# Fitting a nanobody to a YtkA-like domain

The site on this YtkA-like domain-containing protein from Gemmatimonadota poses a problem of mixed chemistry. Acidic and basic side chains lie close together, interspersed with glycines that leave the backbone exposed. A binder has to cover that surface while accommodating both kinds of charge.

Target sequence: MNLRGTAFAIVAAILVGACTESNKGTDVRHWTDDLAVRISVDPMPPRAQEQIVYKVIVTDKKSNQPIDTGEGRIFATSHDGASASDGLAKGKEVGTYYARLSFITSGDWAIALQFRRDTSNRRTALQRMDWIQSVAAPTPGN

Starting nanobody (VHH): QVQLVESGGGLVQVGGSLRLSCVVSGSIFSDAWVGWYRQAPGKRREMVADISSTGITYYAGSVKGRFTISRDNAKKTSYLQMNNVKPEDTGVYYCRLFWEGDYWGQGTQVTVSS

Modelled complex:
Amino acid sequence: MNLRGTAFAIVAAILVGACTESNKGTDVRHWTDDLAVRISVDPMPPRAQEQIVYKVIVTDKKSNQPIDTGEGRIFATSHDGASASDGLAKGKEVGTYYARLSFITSGDWAIALQFRRDTSNRRTALQRMDWIQSVAAPTPGN
Amino acid sequence: QVQLVESGGGLVQVGGSLRLSCVVSGSIFSDAWVGWYRQAPGKRREMVADISSTGITYYAGSVKGRFTISRDNAKKTSYLQMNNVKPEDTGVYYCRLFWEGDYWGQGTQVTVSS
Repeated sequence: MNLRGTAFAIVAAILVGACTESNKGTDVRHWTDDLAVRISVDPMPPRAQEQIVYKVIVTDKKSNQPIDTGEGRIFATSHDGASASDGLAKGKEVGTYYARLSFITSGDWAIALQFRRDTSNRRTALQRMDWIQSVAAPTPGN
Repeated sequence: QVQLVESGGGLVQVGGSLRLSCVVSGSIFSDAWVGWYRQAPGKRREMVADISSTGITYYAGSVKGRFTISRDNAKKTSYLQMNNVKPEDTGVYYCRLFWEGDYWGQGTQVTVSS
């Protein structure tokens, strides 16, 4: 019975899991029935008590064409109940949106993005995408 | 060049009403969000209300039901109607216009007296 092979596989899986947790929320991709959404943050790493810019790129999942007729909002909630939110502001690049958040505390924050692809048609569904954002401690001493 | 001019601040009694206005010069108003923020002494600037280019509104919990944000795209103006004001509503109120860029007015003081 060869226990060393099993132990190495378990250790490798643990190391991969640890690496993925340290990068939570820095480059996120979501797919809905009809949308492909990519979210990135600046600066990297995001730090508490600094302004963080979210760049959100929205395309039609099938055609890969950008969607600039949409409207949305990003929400953030910490485990201790702090919250932040901002509207998605249209950028100059078609299908690109920006939001600006400041996280008061470090740690993991639950992020929700709500997006409606066509604001000219109120029957268009409001879609929700969720992920975790890891937020680093504030820069020491300013 | 984008400029935001707030007006309508001043002294108001507890339980009273006040209407703030933000007039925007420049071409980007119709596609932008408008926000109203406030800052009390010793506190962080906080969101009070936001309104999207299509009229969807969001409010801080502390003002929901008392304050109403609106916009008039033809006049490039946003309004904040403040009803049933409380001492904790005292602060400098800032208009924010955000599109790809982020633009702020100089602020207008609101003081709630008992």

Residues are numbered sequentially along each chain, without an antibody numbering scheme. All structures and binding effects here are computed, and none has been tested by experiment.

At the start, the nanobody's CDR2 loop meets the target's E71 and R73, while W33 in CDR1 lies on target G87. CDR3 runs from target D86 to the loop around K90 and also reaches target R100. Each round applies swaps to the best design so far and is compared with it.

## Round 1: S52L

Q: What happens when leucine replaces S52 in CDR2?

A: Computed binding goes down sharply. The serine packs against target E71 and hydrogen-bonds to it, whereas the leucine variant cannot be placed reliably on the target. Leucine is larger and has no hydroxyl, so it probably crowds the carboxylate while removing one of its partners. S52 stays.

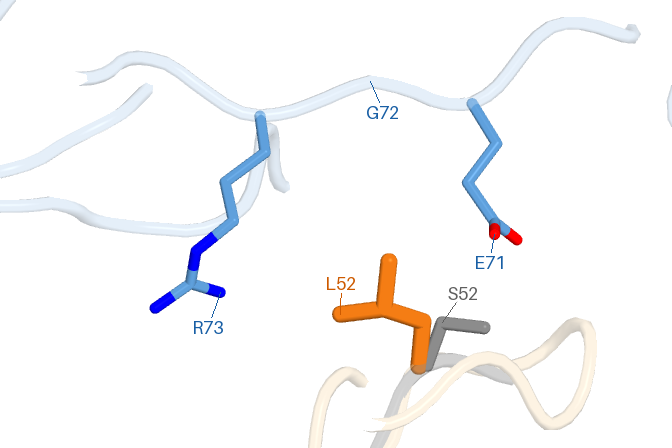
S52L laid onto the earlier pose near target E71, G72 and R73, with the old side chain gray, the new one orange and target residues blue. These views use one predicted model apiece and draw its polar contacts as dashes; a bond that most other predictions lack is treated as absent in the text.

## Round 2: Y58L/D102Y

Q: How does the design fare with leucine at 58 in CDR2 and tyrosine at 102 in CDR3?

A: It ranks far worse. Y58 rests against target R73 and D102 against target R100, but the variant's position is uncertain. Losing an aromatic ring beside one arginine or a negative charge beside the other could each explain this. Neither swap is kept.

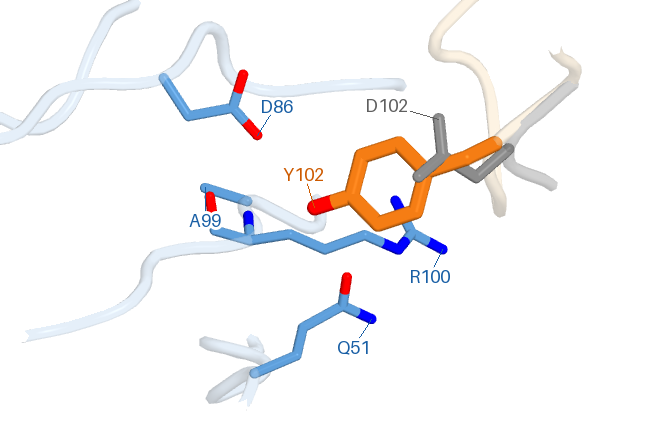
D102Y laid onto the earlier pose, with target Q51, D86, A99 and R100.

## Round 3: Y58F/D102E

Q: What about phenylalanine and glutamate at the same positions?

A: This pair is predicted to diminish binding greatly, and it is dropped. Both the ring and the charge survive, yet no dependable binding mode emerges. The tyrosine hydroxyl or the aspartate's shorter reach may matter, though the original contacts with the target's arginines do not reveal which.

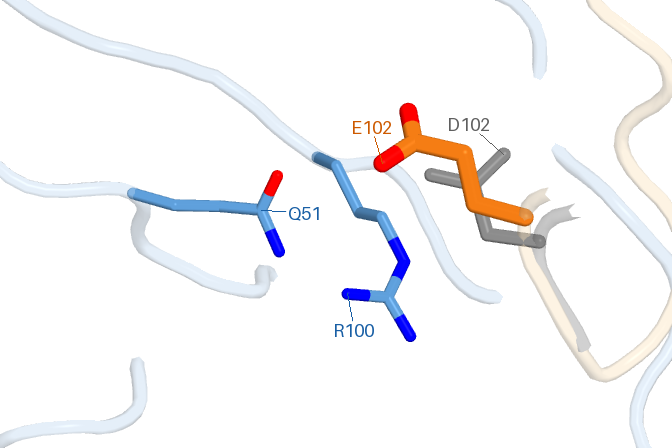
D102E with target Q51 and R100.

## Round 4: Y58N

Q: What does asparagine at 58 do on its own?

A: The design ranks much worse, with no trustworthy placement. This time the loss belongs to position 58 alone. A small amide likely cannot replace the broad surface that tyrosine offers to target R73, so Y58 remains.

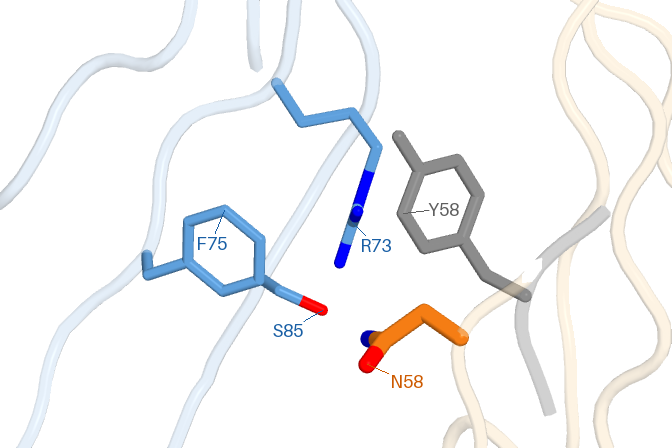
Y58N with target R73, F75 and S85.

## Round 5: D31E

Q: What follows from lengthening the acidic side chain at 31 in CDR1?

A: Computed binding goes up, and D31E enters the best design so far. Neither aspartate nor glutamate makes lasting contact with the target, so the contacts leave this gain unexplained.

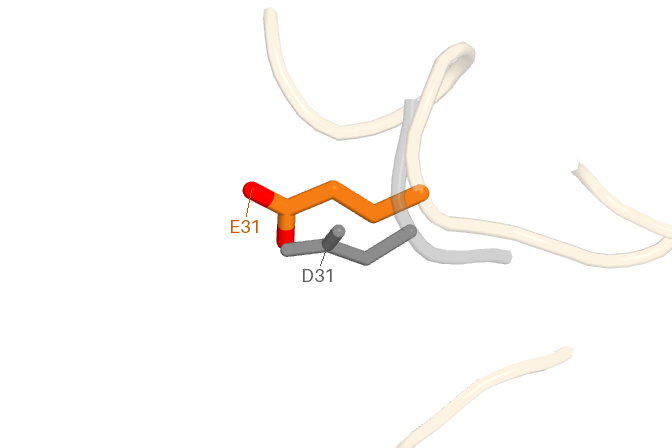
D31E, with no target residue close enough to be drawn.

## Round 6: T54W/E100Y

Q: How do aromatic side chains fare at 54 in CDR2 and 100 in CDR3?

A: Computed binding falls steeply, and both swaps are discarded. Binder T54 hydrogen-bonds to target E71, while binder E100 makes a backbone-to-backbone hydrogen bond with target K90 and leans on K92. The variant has no well-defined position. Added bulk or the loss of an acid beside the lysines could be responsible.

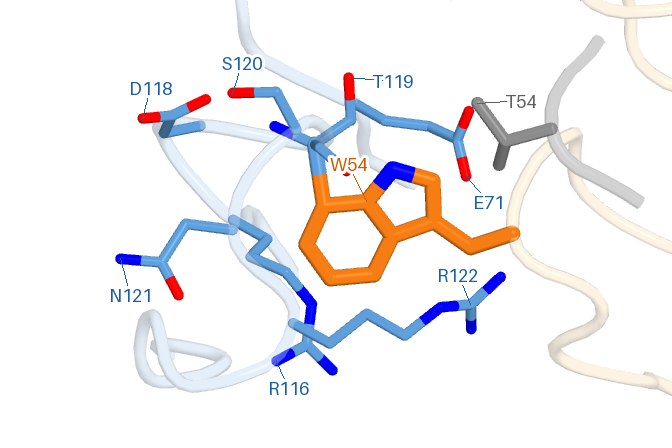
T54W with nearby target residues, including E71, R116, D118 and T119.

## Round 7: S53R/W99S

Q: What if 53 in CDR2 becomes arginine and 99 in CDR3 becomes serine?

A: The pair is predicted to boost binding and is carried forward. Binder S53 only grazes target E71, and the new arginine sits near the like charge of target K90. At this stage W99 merely brushes target A89, K90 and R100, as does its replacement, so the large ring seems dispensable. Binder T54 gains packing against E71, which may help, but neither swap can be credited separately.

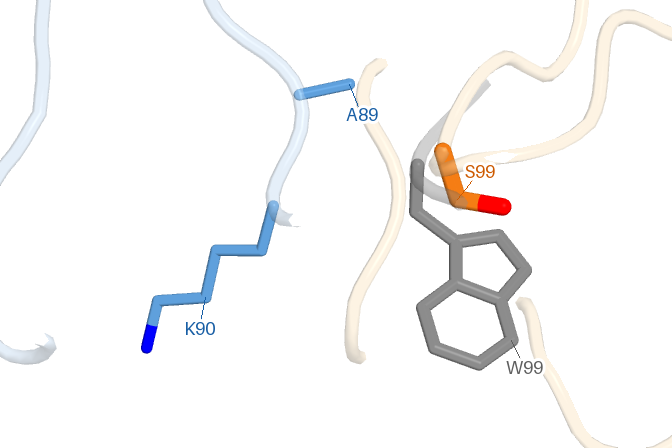
W99S with target A89 and K90.

## Round 8: S52L/S99R

Q: What comes of combining leucine at 52 with arginine at 99?

A: The variant ranks far worse and is set aside. Its placement is unreliable, as when S52L alone removed the hydroxyl bonded to target E71. Arginine at 99 would also add positive charge near target K90, but the leucine could account for the whole loss.

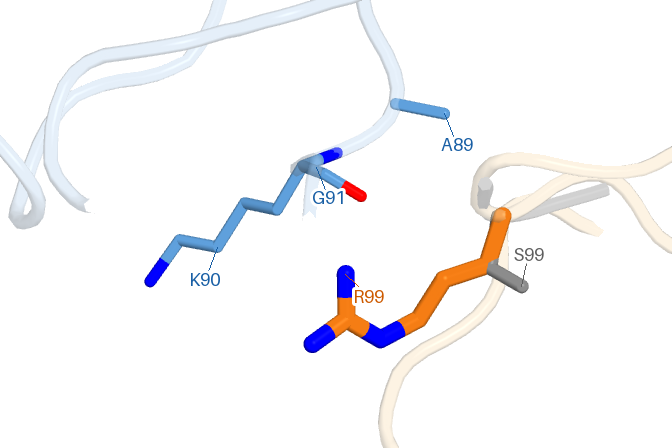
S99R laid onto the earlier pose, with target A89, K90 and G91.

## Round 9: W33F/I56G

Q: How does the design respond to smaller side chains at 33 in CDR1 and 56 in CDR2?

A: Computed binding is about the same, so the best design so far stands. W33 covers target G87, L88 and A89 and hydrogen-bonds to the L88 backbone. Phenylalanine, which lacks the indole NH, keeps only the G87 and A89 contacts. Glycine gives up I56's faint touch on target E71.

Elsewhere, binder D50 stops packing on target R73, and binder T54 on target E71. Binder E100 trades its backbone bond with target K90 for a hydrogen bond to target Y98. The interface appears able to absorb this rearrangement.

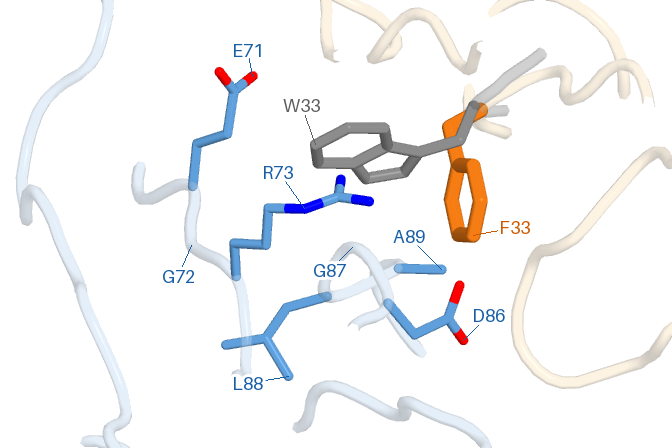
W33F with nearby target residues, including G87, L88 and A89.

## Round 10: W33Y/S52R

Q: What is the effect of tyrosine at 33 together with arginine at 52?

A: Computed binding drops a long way, and the pair is not kept. The tryptophan's bond to target L88 and the serine's bond to target E71 give way to an uncertain arrangement. Arginine might seem a natural partner for E71, but it may be too long for a spot that serine fills. The tyrosine could also contribute.

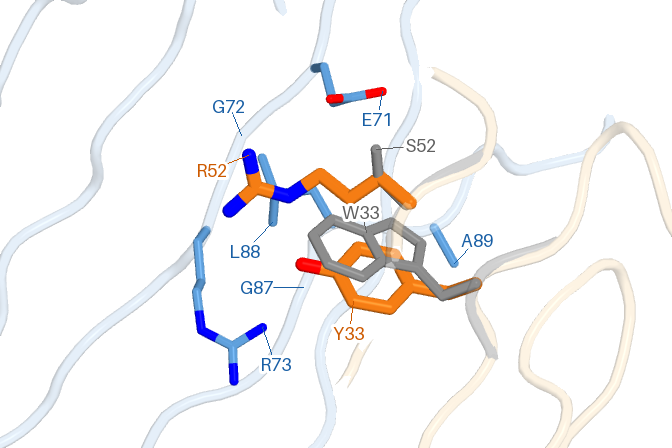
W33Y/S52R laid onto the earlier pose, with target residues including E71, R73, G87 and L88.

## Round 11: R53Y

Q: What happens when the arginine at 53 becomes tyrosine?

A: The design ranks better and becomes the best so far. Where arginine held a positive charge near target K90, tyrosine packs against both K90 and E71 and hydrogen-bonds to the backbone of target G70. The gain plausibly comes from relieving repulsion while adding a ring that lies against the side chains and a hydroxyl that reaches the backbone.

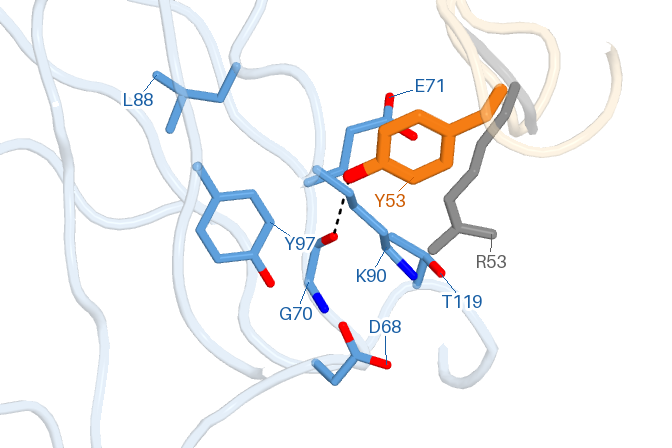
R53Y with nearby target residues, including G70, E71 and K90.

## Round 12: Y53H/D102G

Q: How do histidine at 53 and glycine at 102 compare?

A: They are predicted to diminish binding severely, leaving the complex poorly defined. Histidine is shorter than tyrosine and may not reach target G70. Glycine removes the salt bridge that binder D102 now makes with target R100. Either loss could matter, and both swaps are dropped.

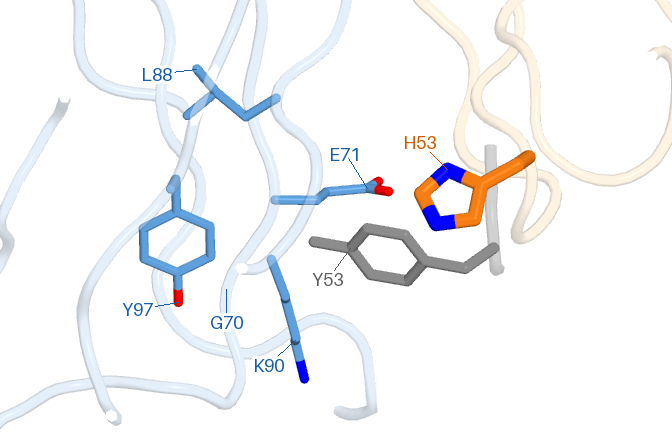
Y53H with nearby target residues, including G70, E71 and K90.

## Round 13: E100Q

Q: What does an amide in place of the acid at binder position 100 do?

A: Computed binding goes far down, so the glutamate stays. E100 packs on target G91, K92 and Y98 and makes hydrogen bonds involving backbone atoms with target K90, K92 and R100. Glutamine only skims target A89, and the nanobody shifts. Binder W33 leaves target L88 and A89 for G72 and R73, while binder R96 gains a hydrogen bond to the target's S85 backbone.

Since the two side chains are similar in size, the carboxylate probably helps anchor CDR3 in this basic patch, through its charge or as a hydrogen-bond acceptor.

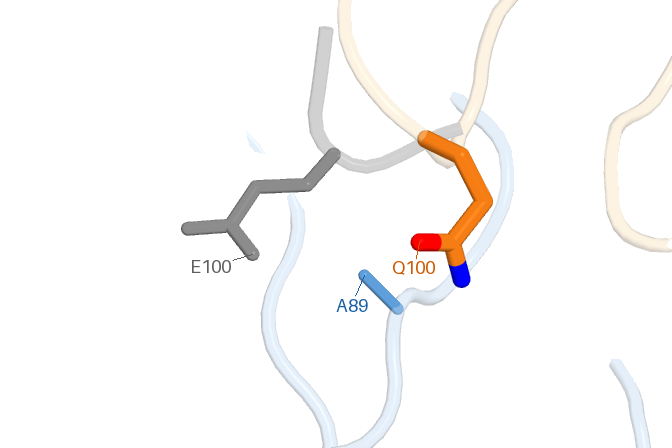
E100Q with target A89, the old binder laid onto the new pose.

## Round 14: Y53F/Y58E

Q: What results from phenylalanine at 53 and glutamate at 58?

A: The pair ranks much worse and is left behind. Phenylalanine still touches target K90 but loses the tyrosine's bond to G70 and its packing on E71. Glutamate packs on target R73, as Y58 does, without forming a salt bridge. Binder T54 also loses contact with target T119. The missing hydroxyl at 53 and the missing ring at 58 are both plausible causes.

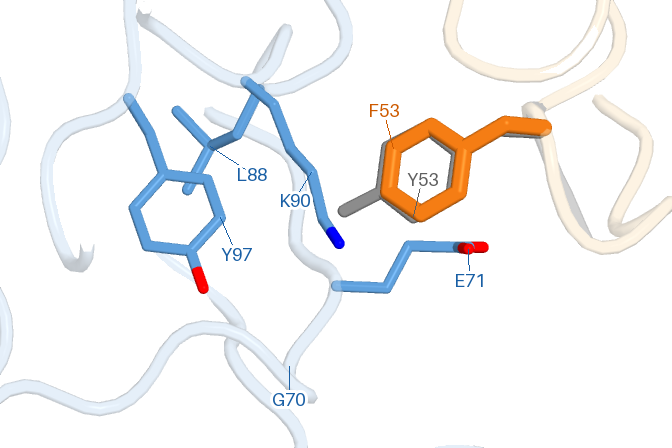
Y53F with nearby target residues, including G70, E71 and K90.

## Round 15: W33F/Y58K

Q: How does phenylalanine at 33 fare alongside lysine at 58?

A: Computed binding decreases heavily, and the swaps are not adopted. With no reliable placement, the fate of the contacts at target G87, L88, A89 and R73 is unclear. W33F was tolerated alongside I56G, so suspicion falls more on the lysine, which replaces the ring beside R73 with a like charge.

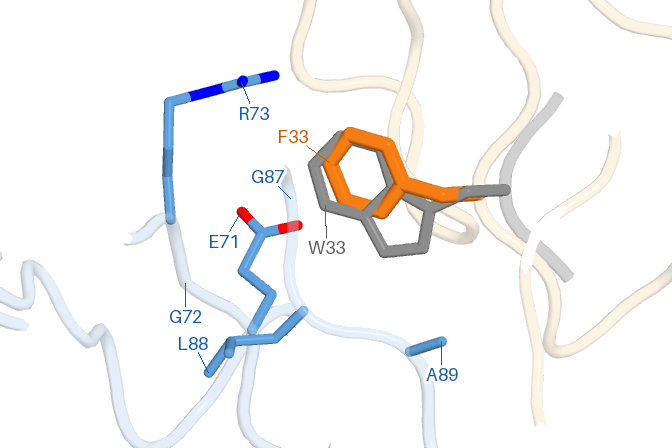
W33F with nearby target residues, including G87, L88 and A89.

## Round 16: D50T/S52R

Q: What happens with threonine at 50 and arginine at 52 in CDR2?

A: A large loss of binding is predicted, and the pair is dropped. Binder D50 sits near the like charge of target D86 but forms a salt bridge with target R73, which threonine cannot do. Arginine again displaces the small hydroxyl beside target E71. The variant's position is uncertain, and the two effects cannot be separated.

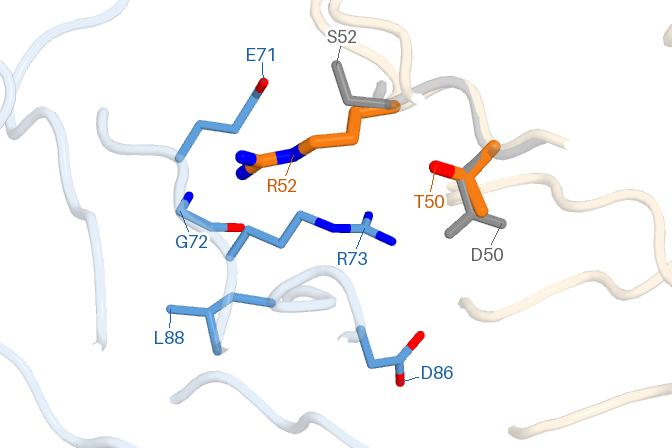
D50T/S52R laid onto the earlier pose, with target residues including E71, R73 and D86.

## The resulting design

The best design overall comes from round 11 and differs from the start by D31E/S53Y/W99S. It ranks far better than the starting nanobody, and its interface is predicted with confidence.

Final sequence: QVQLVESGGGLVQVGGSLRLSCVVSGSIFSEAWVGWYRQAPGKRREMVADISYTGITYYAGSVKGRFTISRDNAKKTSYLQMNNVKPEDTGVYYCRLFSEGDYWGQGTQVTVSS

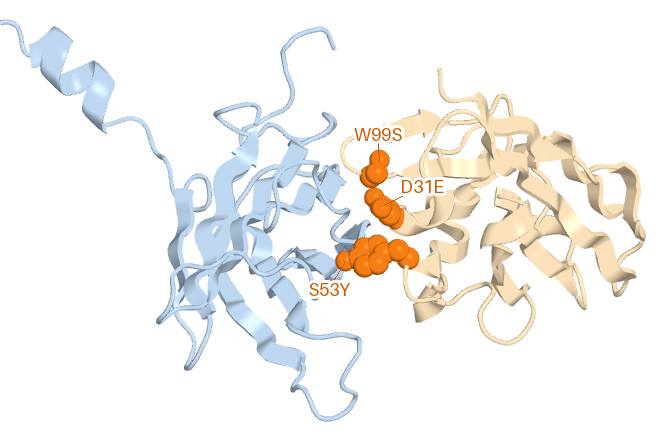
The whole final complex, with the target pale blue, the binder pale orange and the side chains that differ from the start as orange spheres.

## What this target wants from a binder

Around target E71, the predictions favor small hydroxyl side chains at binder positions 52 and 54. They favor tyrosine at 53, with its ring against target E71 and K90 and its hydroxyl bonded to the G70 backbone.

The target's basic residues are met by binder acids: D50 pairs with R73, D102 pairs with R100, and E100 nestles into the loop from K90 to K92. Binder Y58 also covers R73, and every variant that replaces it ranks far worse. Binder R96 pairs with target D86, while W33 and F98 lie over the stretch around target G87. Positions 96 and 98 are never varied, so their role rests on modeled contacts alone.

There is some latitude at 33, where phenylalanine is tolerated in one pairing, and at 99, where serine suffices. Glutamate at 31 is favored for reasons the contacts do not show. The predictions argue against bulk at 52, against removing the acid at 100, and against replacing the tyrosine at 53 with a positive charge. Changes at 50, 54 and 102 also warrant caution, although they appear only in combination with other swaps.